Biochemist: Our target is a 3D domain-containing protein from Candidatus Epulonipiscium sp., possibly just one domain of it. The binder is a nanobody. Both chains are numbered sequentially from the first residue shown, not by an antibody scheme.
Target: MVSSQITGEKLIQEAQNKIIERGTKSKNEIDGYTYAKALNVKATGYTPYDPGCNGITATGTQAKKGVIAVDPNVIPLGTKVYIPGYGKAVAEDVGGAIKGNKIDLCYTSKAEAYGWGVRNVTVYILND
Starting nanobody: EVQLVESGGGLVQAGGSLRLSCVASGITLDGNVLAWYRQPPGNERDWVATIYERNTVYADSVKGRFTVSRDNAKNTLYLQMNSLEPEDTATYYCWDRDNKIWGQGTLVTVSS

A model of the two together, with the target as the first chain:
């Protein structure tokens, strides 16, 4: 049964190719990262060195570049994200003024935070 | 005066449960970022759990065993600790991030 064996191998290869093609064609990708969803938000910048700050996030980590403050009803704490113009980040902090589609980007200097200013950006929720 | 006072610590056998309380005076806890930390003997203070509004988040070592909650009417933060292990032995502190204050701590000892 040479033709049936050849047909079976051909079908397996075509199914594998289709799975690969569907993966690449349907993937949400930005700058080499795959993502599950994207959000448009207003983003500000802050530093952990303001008077009265102890530099510890809401989840007990050190506040540093790569930490963002979020509304946890919109972006759950612990969520890994990518933000063009800022980089990869983790939602580890919160603030009373950070509600809805607003985030606050942690910077290590006031010059960087002020240089960011206020921008509308896309937050890409990364696949894990 | 402004203070946080923890209570409910004590000696408990492994597998047991304890409920810690943190009562605030001079401030209100409503709307604040509130957390529990613990300091094992001879070690640094480690984050345990945070509550902010209705959102809770836990350190991996306590997920599924500990539950943080609060009662705004009693101005009290709680930590329910179940399935306690000897590694949970520590002084437990409550923390109000917004007011930048710590409680005095309550000792929990879990024996094997």
């Amino acid at each position: 049964m040479v033709s049936s064996q050849i047909t079976g191998e051909k079908l397996i290869q075509e199914a594998q190719n289709k799975i690969i093609e569907r993966g690449t064609k349907s993937k949400n990708e930005i700058d080499g990262y795959t993502y599950a969803k994207a959000l448009n938000v207003k983003a500000t910048g802050y530093t952990p060195y303001d008077p009265g700050c102890n530099g510890i996030t809401a989840t007990g980590t050190q506040a540093k570049k790569g930490v963002i403050a979020v509304d946890p009803n919109v972006i759950p704490l612990g969520t890994k994200v990518y933000i063009p113009g800022y980089g990869k980040a983790v939602a580890e902090d919160v603030g009373g003024a950070i509600k809805g589609n607003k985030i606050d980007l942690c910077y290590t200097s006031k010059a960087e935070a002020y240089g960011w200013g206020v921008r509308n950006v896309t937050v890409y929720i990364l696949n894990d | 005066e402004v203070q946080l006072v923890e209570s409910g610590g004590g000696l408990v056998q492994a597998g047991g449960s304890l409920r810690l309380s943190c009562v605030a005076s001079g401030i209100t806890l409503d709307g604040n970022v509130l957390a529990w930390y613990r300091q094992p003997p001879g070690n640094e203070r480690d984050w345990v759990a945070t509550i902010y509004e209705r959102n809770t988040v836990y350190a991996d070592s306590v997920k599924g065993r500990f539950t943080v909650s609060r009662d705004n009417a009693k101005n009290t933060l709680y930590l329910q600790m179940n399935s306690l292990e000897p590694e949970d032995t520590a002084t437990y502190y409550c923390w109000d991030r917004d007011n930048k204050i710590w409680g005095q701590g309550t000792l929990v000892t879990v024996s094997s």
What does the site look like?

Structural biologist: One caution first: every structure and every ranking we discuss is computed, and none has been measured at the bench. In the starting model, the nanobody sits on a set of target loops. Target residues Ala58, Thr59, Pro72, Leu77 and Val94 offer small or nonpolar surface, while Asn73, Asp93 and Lys99 add polar and charged spots. The binder's CDR2 covers much of this. Its Tyr52 packs on Pro72 and Val94 and hydrogen-bonds to Lys99, Glu53 forms a salt bridge with Lys99, and Val57 packs on Thr59 and Leu77. From CDR3, Arg97 pairs with Asp93.

Biochemist: Take two neighbours in CDR2, changed together: Y52V and E53R. How does that design fare?

Structural biologist: It ranks about level with the start, which stays the current lead. The pose is different, though. Val52 leaves Pro72, Val94 and Lys99 and packs on Thr59 instead. Arg53 gives up the salt bridge with Lys99, as expected when two positive charges face each other, and its side chain hydrogen-bonds to the backbone of Thr59. The new contacts seem to offset the lost ones.

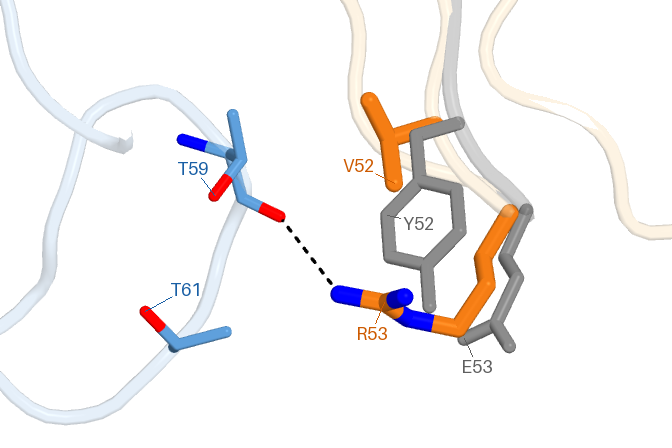
Close-up of Y52V and E53R, with the old side chains in gray, the new ones in orange, and target residues Thr59 and Thr61 in blue. These views use one predicted model apiece and draw its polar contacts as dashes; a bond that most other predictions lack is treated as absent in the text.

Biochemist: Back to the starting sequence, then, with two conservative CDR2 swaps: E53D and V57I. What changes?

Structural biologist: Predicted binding is far weaker, and the lead is unchanged. Glu53 had its salt bridge with Lys99, and Val57 its packing on Thr59 and Leu77; with both swaps the model no longer settles on a reliable placement. Asp keeps the charge on a shorter side chain, so it may reach Lys99 less well, but the two swaps can't be separated.

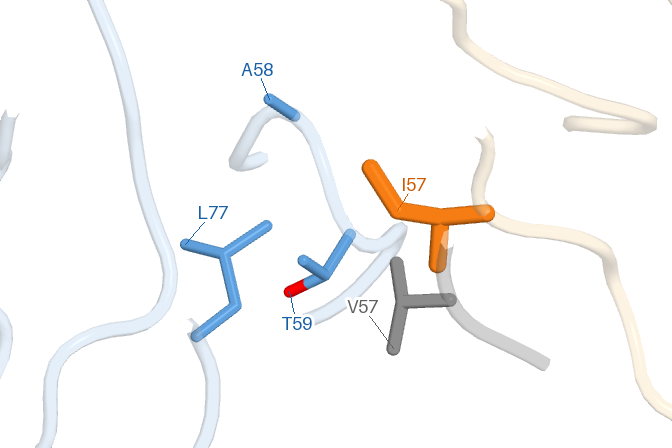
Close-up of V57I beside target residues Ala58, Thr59 and Leu77.

Biochemist: Next, three swaps at once: V33D in CDR1, with T50S and N55E in CDR2.

Structural biologist: This design ranks far lower, so the start remains the lead. Val33 and Thr50 both packed on Ala58, Thr50 also hydrogen-bonded to that residue's backbone, and Asn55 touched Pro72 and hydrogen-bonded to Asn73. None of this survives in a dependable pose. A likely contributor is Asp33, which puts a charge where a nonpolar side chain met Ala58, though the other two swaps may share the blame.

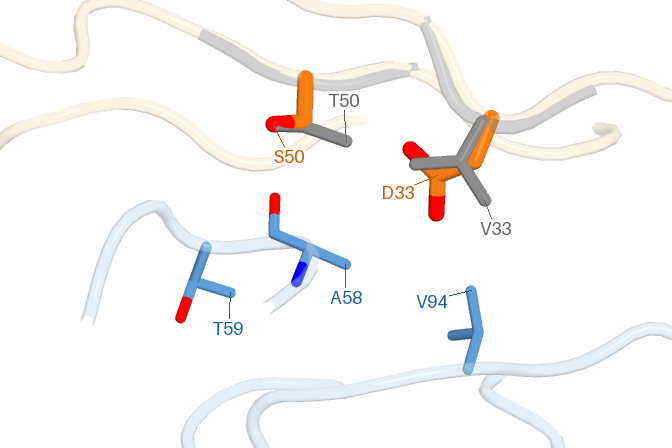
Close-up of V33D and T50S, with target residues Ala58, Thr59 and Val94 drawn.

Biochemist: Now one swap in CDR2 and one in CDR3: N55W and R97K.

Structural biologist: Predicted binding is stronger, and this design becomes the current lead, carrying Trp55 and Lys97 forward. Trp55 packs on Pro72 and Asn73, replacing Asn55's hydrogen bond to Asn73 with broader contact. Lys97 keeps the salt bridge with Asp93, packs on Ala58 and hydrogen-bonds to the backbone of Val94. Elsewhere, Val33 shifts from Ala58 to Gly95, Tyr37 engages Asn54, and Trp95 leaves Ile56. A large aromatic plausibly suits Pro72 better than a small polar group, but the gain belongs to the pair.

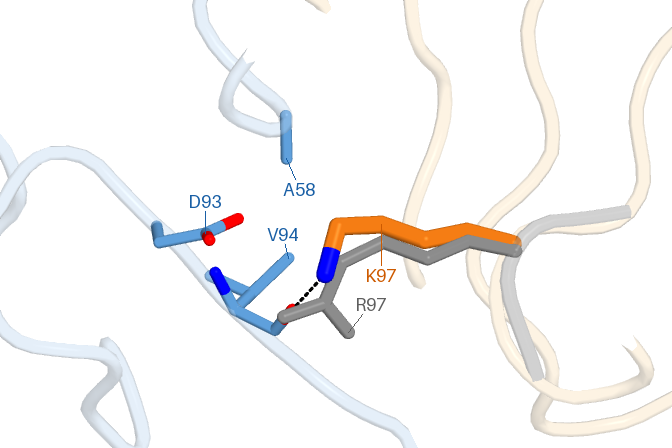
Close-up of R97K near target residues Ala58, Asp93 and Val94.

Biochemist: On that lead, what do Y52N in CDR2 and K97R in CDR3 do together?

Structural biologist: They drop the design far down the ranking, so Tyr52 and Lys97 stay. Tyr52 was packing on Pro72 and Val94 and hydrogen-bonding to Lys99, while Lys97 held Asp93, Ala58 and the Val94 backbone. The variant has no trustworthy pose. Arg97 served in the starting design and keeps the positive charge, so I'd suspect the loss of the aromatic ring at 52 more, without being able to prove it.

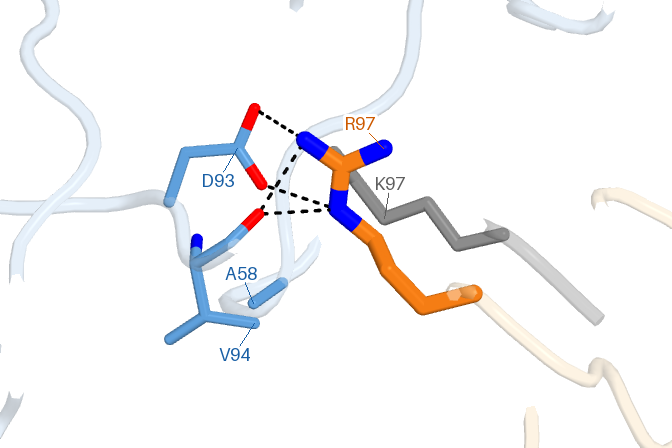
Close-up of K97R, with target residues Ala58, Asp93 and Val94 shown.

Biochemist: Consider D30E in CDR1 with R54G in CDR2.

Structural biologist: Predicted binding is weaker, though not drastically so, and the lead holds. The contacts don't really explain it. Neither Asp30 nor Glu30 has a lasting contact with the target, and Arg54 only brushed Asn73 before Gly54 removed its side chain altogether.

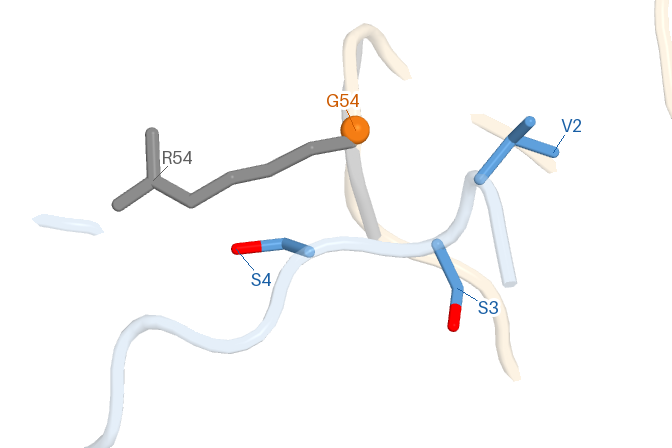
Close-up of R54G, with target residues Val2, Ser3 and Ser4 drawn.

Biochemist: Three more swaps: Y52N and E53D in CDR2, plus D98S in CDR3.

Structural biologist: The result ranks far lower, leaving the lead as it was. In the lead, Tyr52 packs on Pro72 and Val94 and hydrogen-bonds to Lys99. Glu53 has its salt bridge with Lys99 and a hydrogen bond to Asn73, and Asp98 hydrogen-bonds to the backbone of Gly96. The model can't place the variant with confidence. Several polar and aromatic contacts are put at risk together, so no single swap can be blamed.

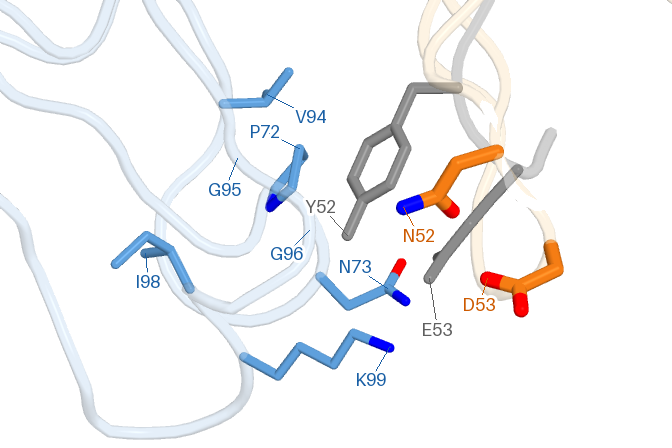
Close-up of Y52N and E53D around target residues Pro72, Asn73, Val94, Gly95, Gly96, Ile98 and Lys99.

Biochemist: What about two phenylalanines in CDR2, W55F and V57F?

Structural biologist: Predicted binding is far stronger, so both join the current lead. Phe55 keeps Trp55's packing on Pro72 and Asn73. Phe57 holds Thr59, as Val57 did, and adds Leu77. Lys100 also comes to pack on Asp50. One drawback is that Glu53 now lies near Asp71, a like charge. The larger nonpolar surface of Phe57 probably helps against Leu77, but the swaps were not tested apart.

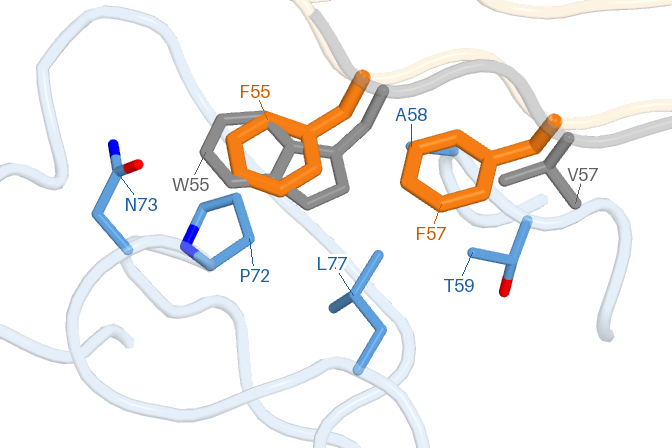
Close-up of W55F and V57F, with target residues Ala58, Thr59, Pro72, Asn73 and Leu77.

Biochemist: From there, E53S and F55Y in CDR2 with D98L in CDR3?

Structural biologist: That design ranks far lower, and the lead keeps Glu53, Phe55 and Asp98. Those residues hydrogen-bonded to Asn73, packed on Pro72 and Asn73, and hydrogen-bonded to the Gly96 backbone, respectively. No firm pose emerges with the replacements. Ser53 does remove the negative charge near Asp71, yet any relief is outweighed. Leu98 has no polar group to replace Asp98's hydrogen bond, which may be part of the cost.

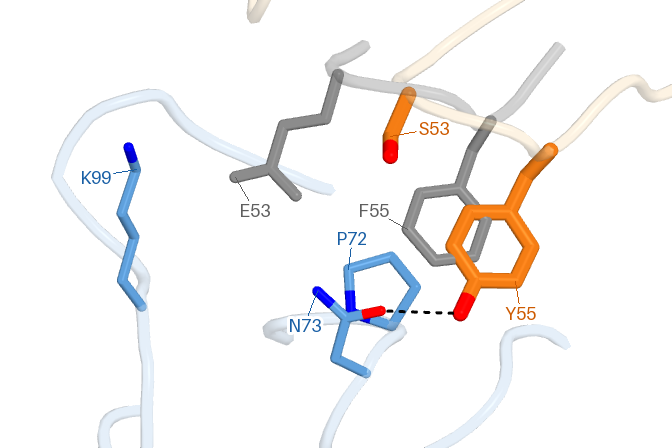
Close-up of F55Y and E53S, with target residues Pro72, Asn73 and Lys99.

Biochemist: Try G31R in CDR1 alongside D98G in CDR3.

Structural biologist: Predicted binding is far weaker, and the lead stands. Gly31 had only a marginal contact with Gly96, and Arg31 finds no stable partner. Gly98 has no side chain to make Asp98's hydrogen bond to the Gly96 backbone. Val33 also loses Gly95, and Glu53 loses Asn73 while moving away from Asp71. The missing Asp98 bond is a reasonable suspect, but Arg31 came with it.

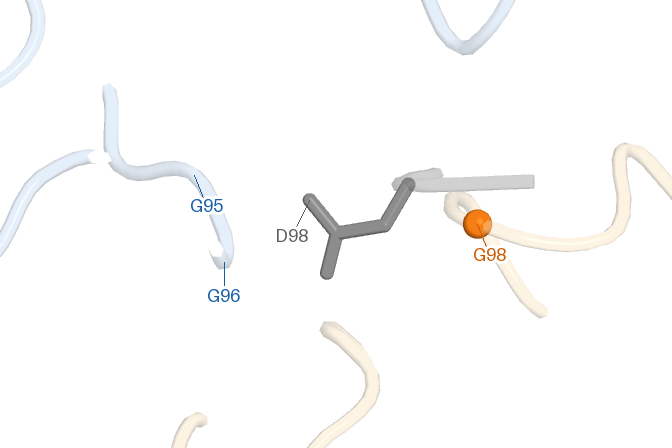
Close-up of D98G, with target residues Gly95 and Gly96.

Biochemist: A subtler change at 52, Y52F, comes with K100N in CDR3.

Structural biologist: It ranks far lower too, so the lead keeps Tyr52 and Lys100. Phe52 still packs on Pro72, Val94 and Gly96, and adds Gly95, but lacks the hydroxyl and loses Tyr52's hydrogen bond to the Gly95 backbone. Lys100 packed on Asp50, Gly52 and Cys53; Asn100 keeps only Gly52. Trp95 and Trp102 lose hydrogen bonds to the Gly52 backbone as well. Lost polar contacts probably matter here, from either swap or both.

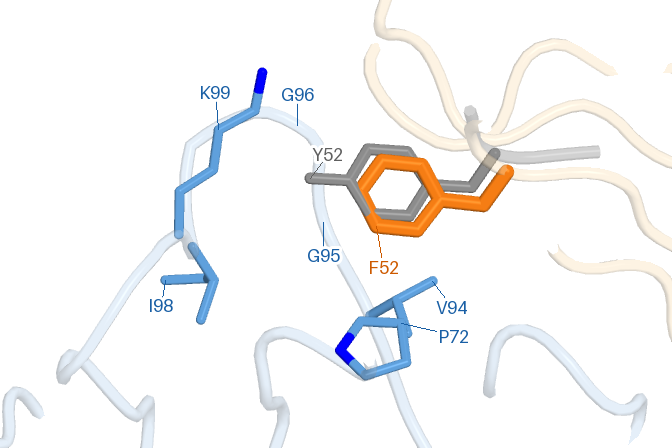
Close-up of Y52F among target residues Pro72, Val94, Gly95, Gly96, Ile98 and Lys99.

Biochemist: And F57I in CDR2 with D98K in CDR3?

Structural biologist: Again predicted binding is far weaker, with no change of lead. Ile57 stays on Thr59 but loses Leu77, while Lys98 has no steady contact in place of Asp98's hydrogen bond to Gly96. Val33, Tyr52 and Trp102 each lose a contact too. Ile is smaller than Phe and not aromatic, which may explain the lost reach to Leu77, but Lys98 also reverses a charge.

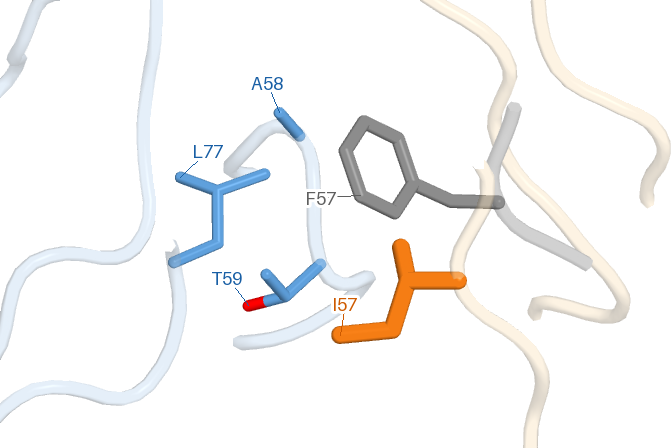
Close-up of F57I by target residues Ala58, Thr59 and Leu77.

Biochemist: Two CDR2 aromatics become polar in the next design: Y52D and F55Q.

Structural biologist: The ranking falls sharply, and both aromatics stay in the lead. Tyr52 packed on Pro72, Val94 and Gly96 and bonded to the Gly95 backbone; Phe55 packed on Pro72 and Asn73. The variant yields no convincing pose. Both swaps remove an aromatic ring that met Pro72, a likely shared cause.

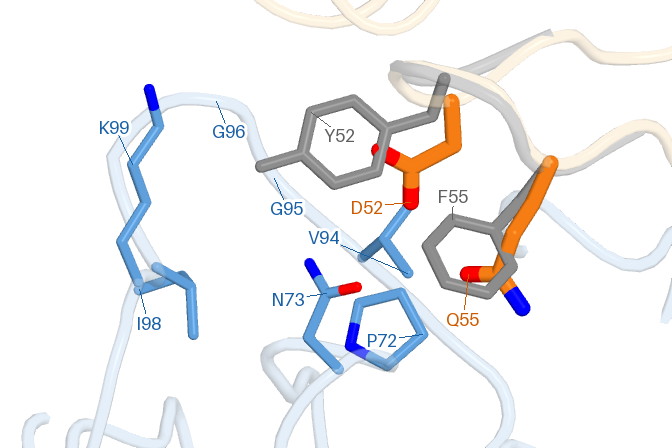
Close-up of Y52D and F55Q, with target residues Pro72, Asn73, Val94, Gly95, Gly96, Ile98 and Lys99.

Biochemist: Then T28S and N32L in CDR1, with F55W in CDR2.

Structural biologist: This one ranks higher and becomes the current lead, with Ser28, Leu32 and Trp55 in place. Trp55 keeps Pro72 but gives up Asn73. Positions 28 and 32 have no steady target contact before or after. Elsewhere, Tyr37 trades its hydrogen bond with Asn54 for packing on Cys53, Arg45 hydrogen-bonds to Asn54 through its own backbone, and Trp47 reaches Ile56. Tyr52 loses its bond to Gly95, and Glu53 moves away from Asp71. The contacts don't show which swap drives the gain.

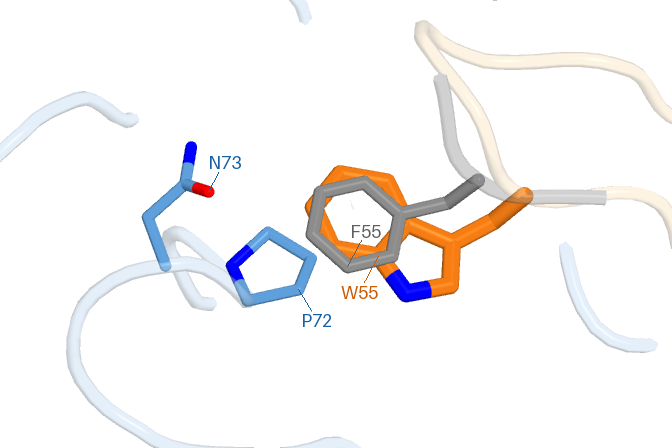
Close-up of F55W, with target residues Pro72 and Asn73.

Biochemist: How does T50R in CDR2 do when paired with D98N in CDR3?

Structural biologist: Predicted binding is far weaker, so Thr50 and Asp98 remain. Thr50 packed on Ala58 and hydrogen-bonded to its backbone, and Asp98 bonded to the Gly96 backbone. The variant's pose can't be relied on. Arg is much bulkier than Thr and may not fit against Ala58, while Asn98 stays polar but loses the charge.

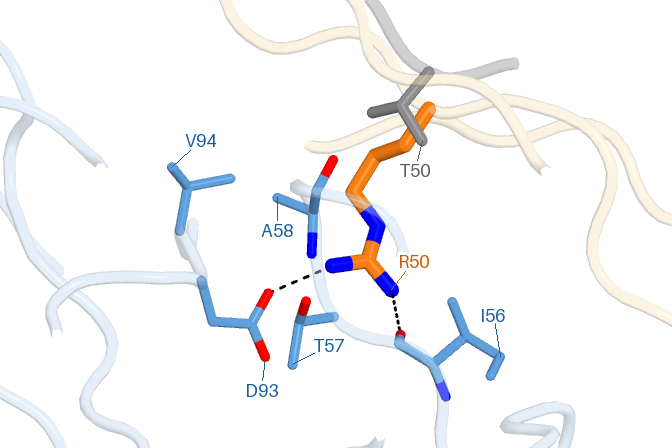
Close-up of T50R near target residues Ile56, Thr57, Ala58, Asp93 and Val94.

Biochemist: And R54T with F57H, both in CDR2?

Structural biologist: It ranks far lower, and the lead is kept. Arg54 had a hydrogen bond to Asn73 that Thr54 doesn't replace. His57 stays on Thr59 but loses Leu77, perhaps because it is more polar than Phe. Trp55 shifts onto Ala58 and Thr59, Tyr37 returns to Asn54, and the Arg45 and Trp47 contacts with Asn54 and Ile56 disappear.

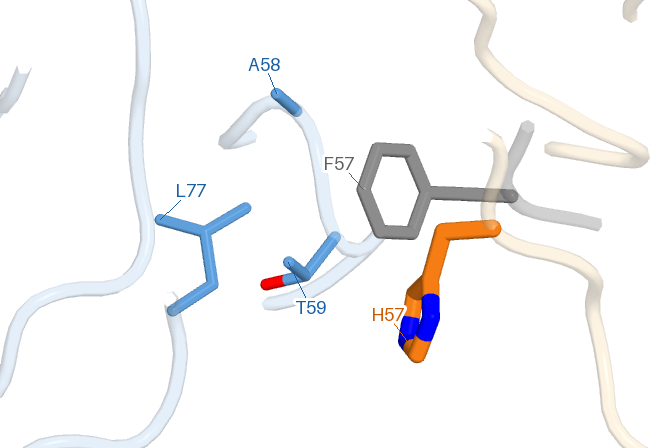
Close-up of F57H, with target residues Ala58, Thr59 and Leu77.

Biochemist: So which design finishes on top?

Structural biologist: The one with Ser28, Leu32, Trp55, Phe57 and Lys97. Its predicted binding is far stronger than the start's.
Final nanobody: EVQLVESGGGLVQAGGSLRLSCVASGISLDGLVLAWYRQPPGNERDWVATIYERWTFYADSVKGRFTVSRDNAKNTLYLQMNSLEPEDTATYYCWDKDNKIWGQGTLVTVSS

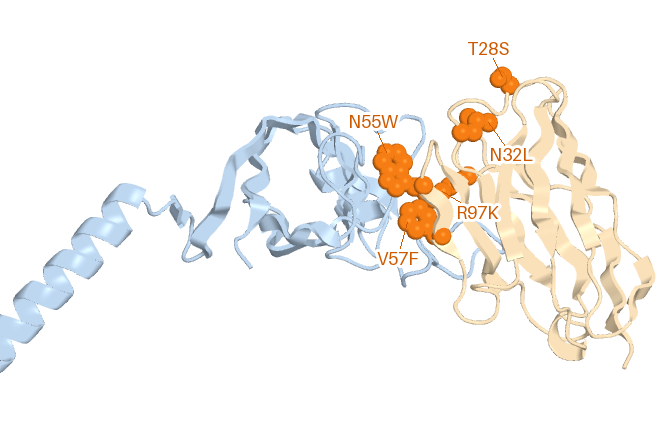
The whole final complex, with the target in pale blue, the binder in pale orange, and the side chains that differ from the start as orange spheres.

Biochemist: What does this target want from a binder?

Structural biologist: The predictions favor an aromatic-rich CDR2 flanked by well-placed polar groups. At 55, Trp or Phe suits Pro72; the designs with Glu, Tyr or Gln there all fell, though never through that swap alone. At 57, Phe covers Thr59 and Leu77, and designs with Ile or His ranked far lower. Tyr52 combines packing on Pro72 and Val94 with a hydrogen bond. Asn, Asp and Phe all appear there in losing designs, while Val held level only in a different pose beside Arg53.

Biochemist: And the polar positions?

Structural biologist: Keep Glu53 for Lys99 and Asn73, Arg54 for Asn73, and a compact Thr50 against Ala58. In CDR3, a positive charge at 97 meets Asp93; Lys is in the best design, but Arg also makes that salt bridge. Asp98 bonds to the Gly96 backbone, and every design that replaced it fell far, always with other swaps present. Lys100 pairs with Asp50. I'd avoid a charge at 33, bulk at 50, and trading the aromatics at 52, 55 or 57 for small or polar side chains. Since most swaps came in groups, these are leanings to test one at a time.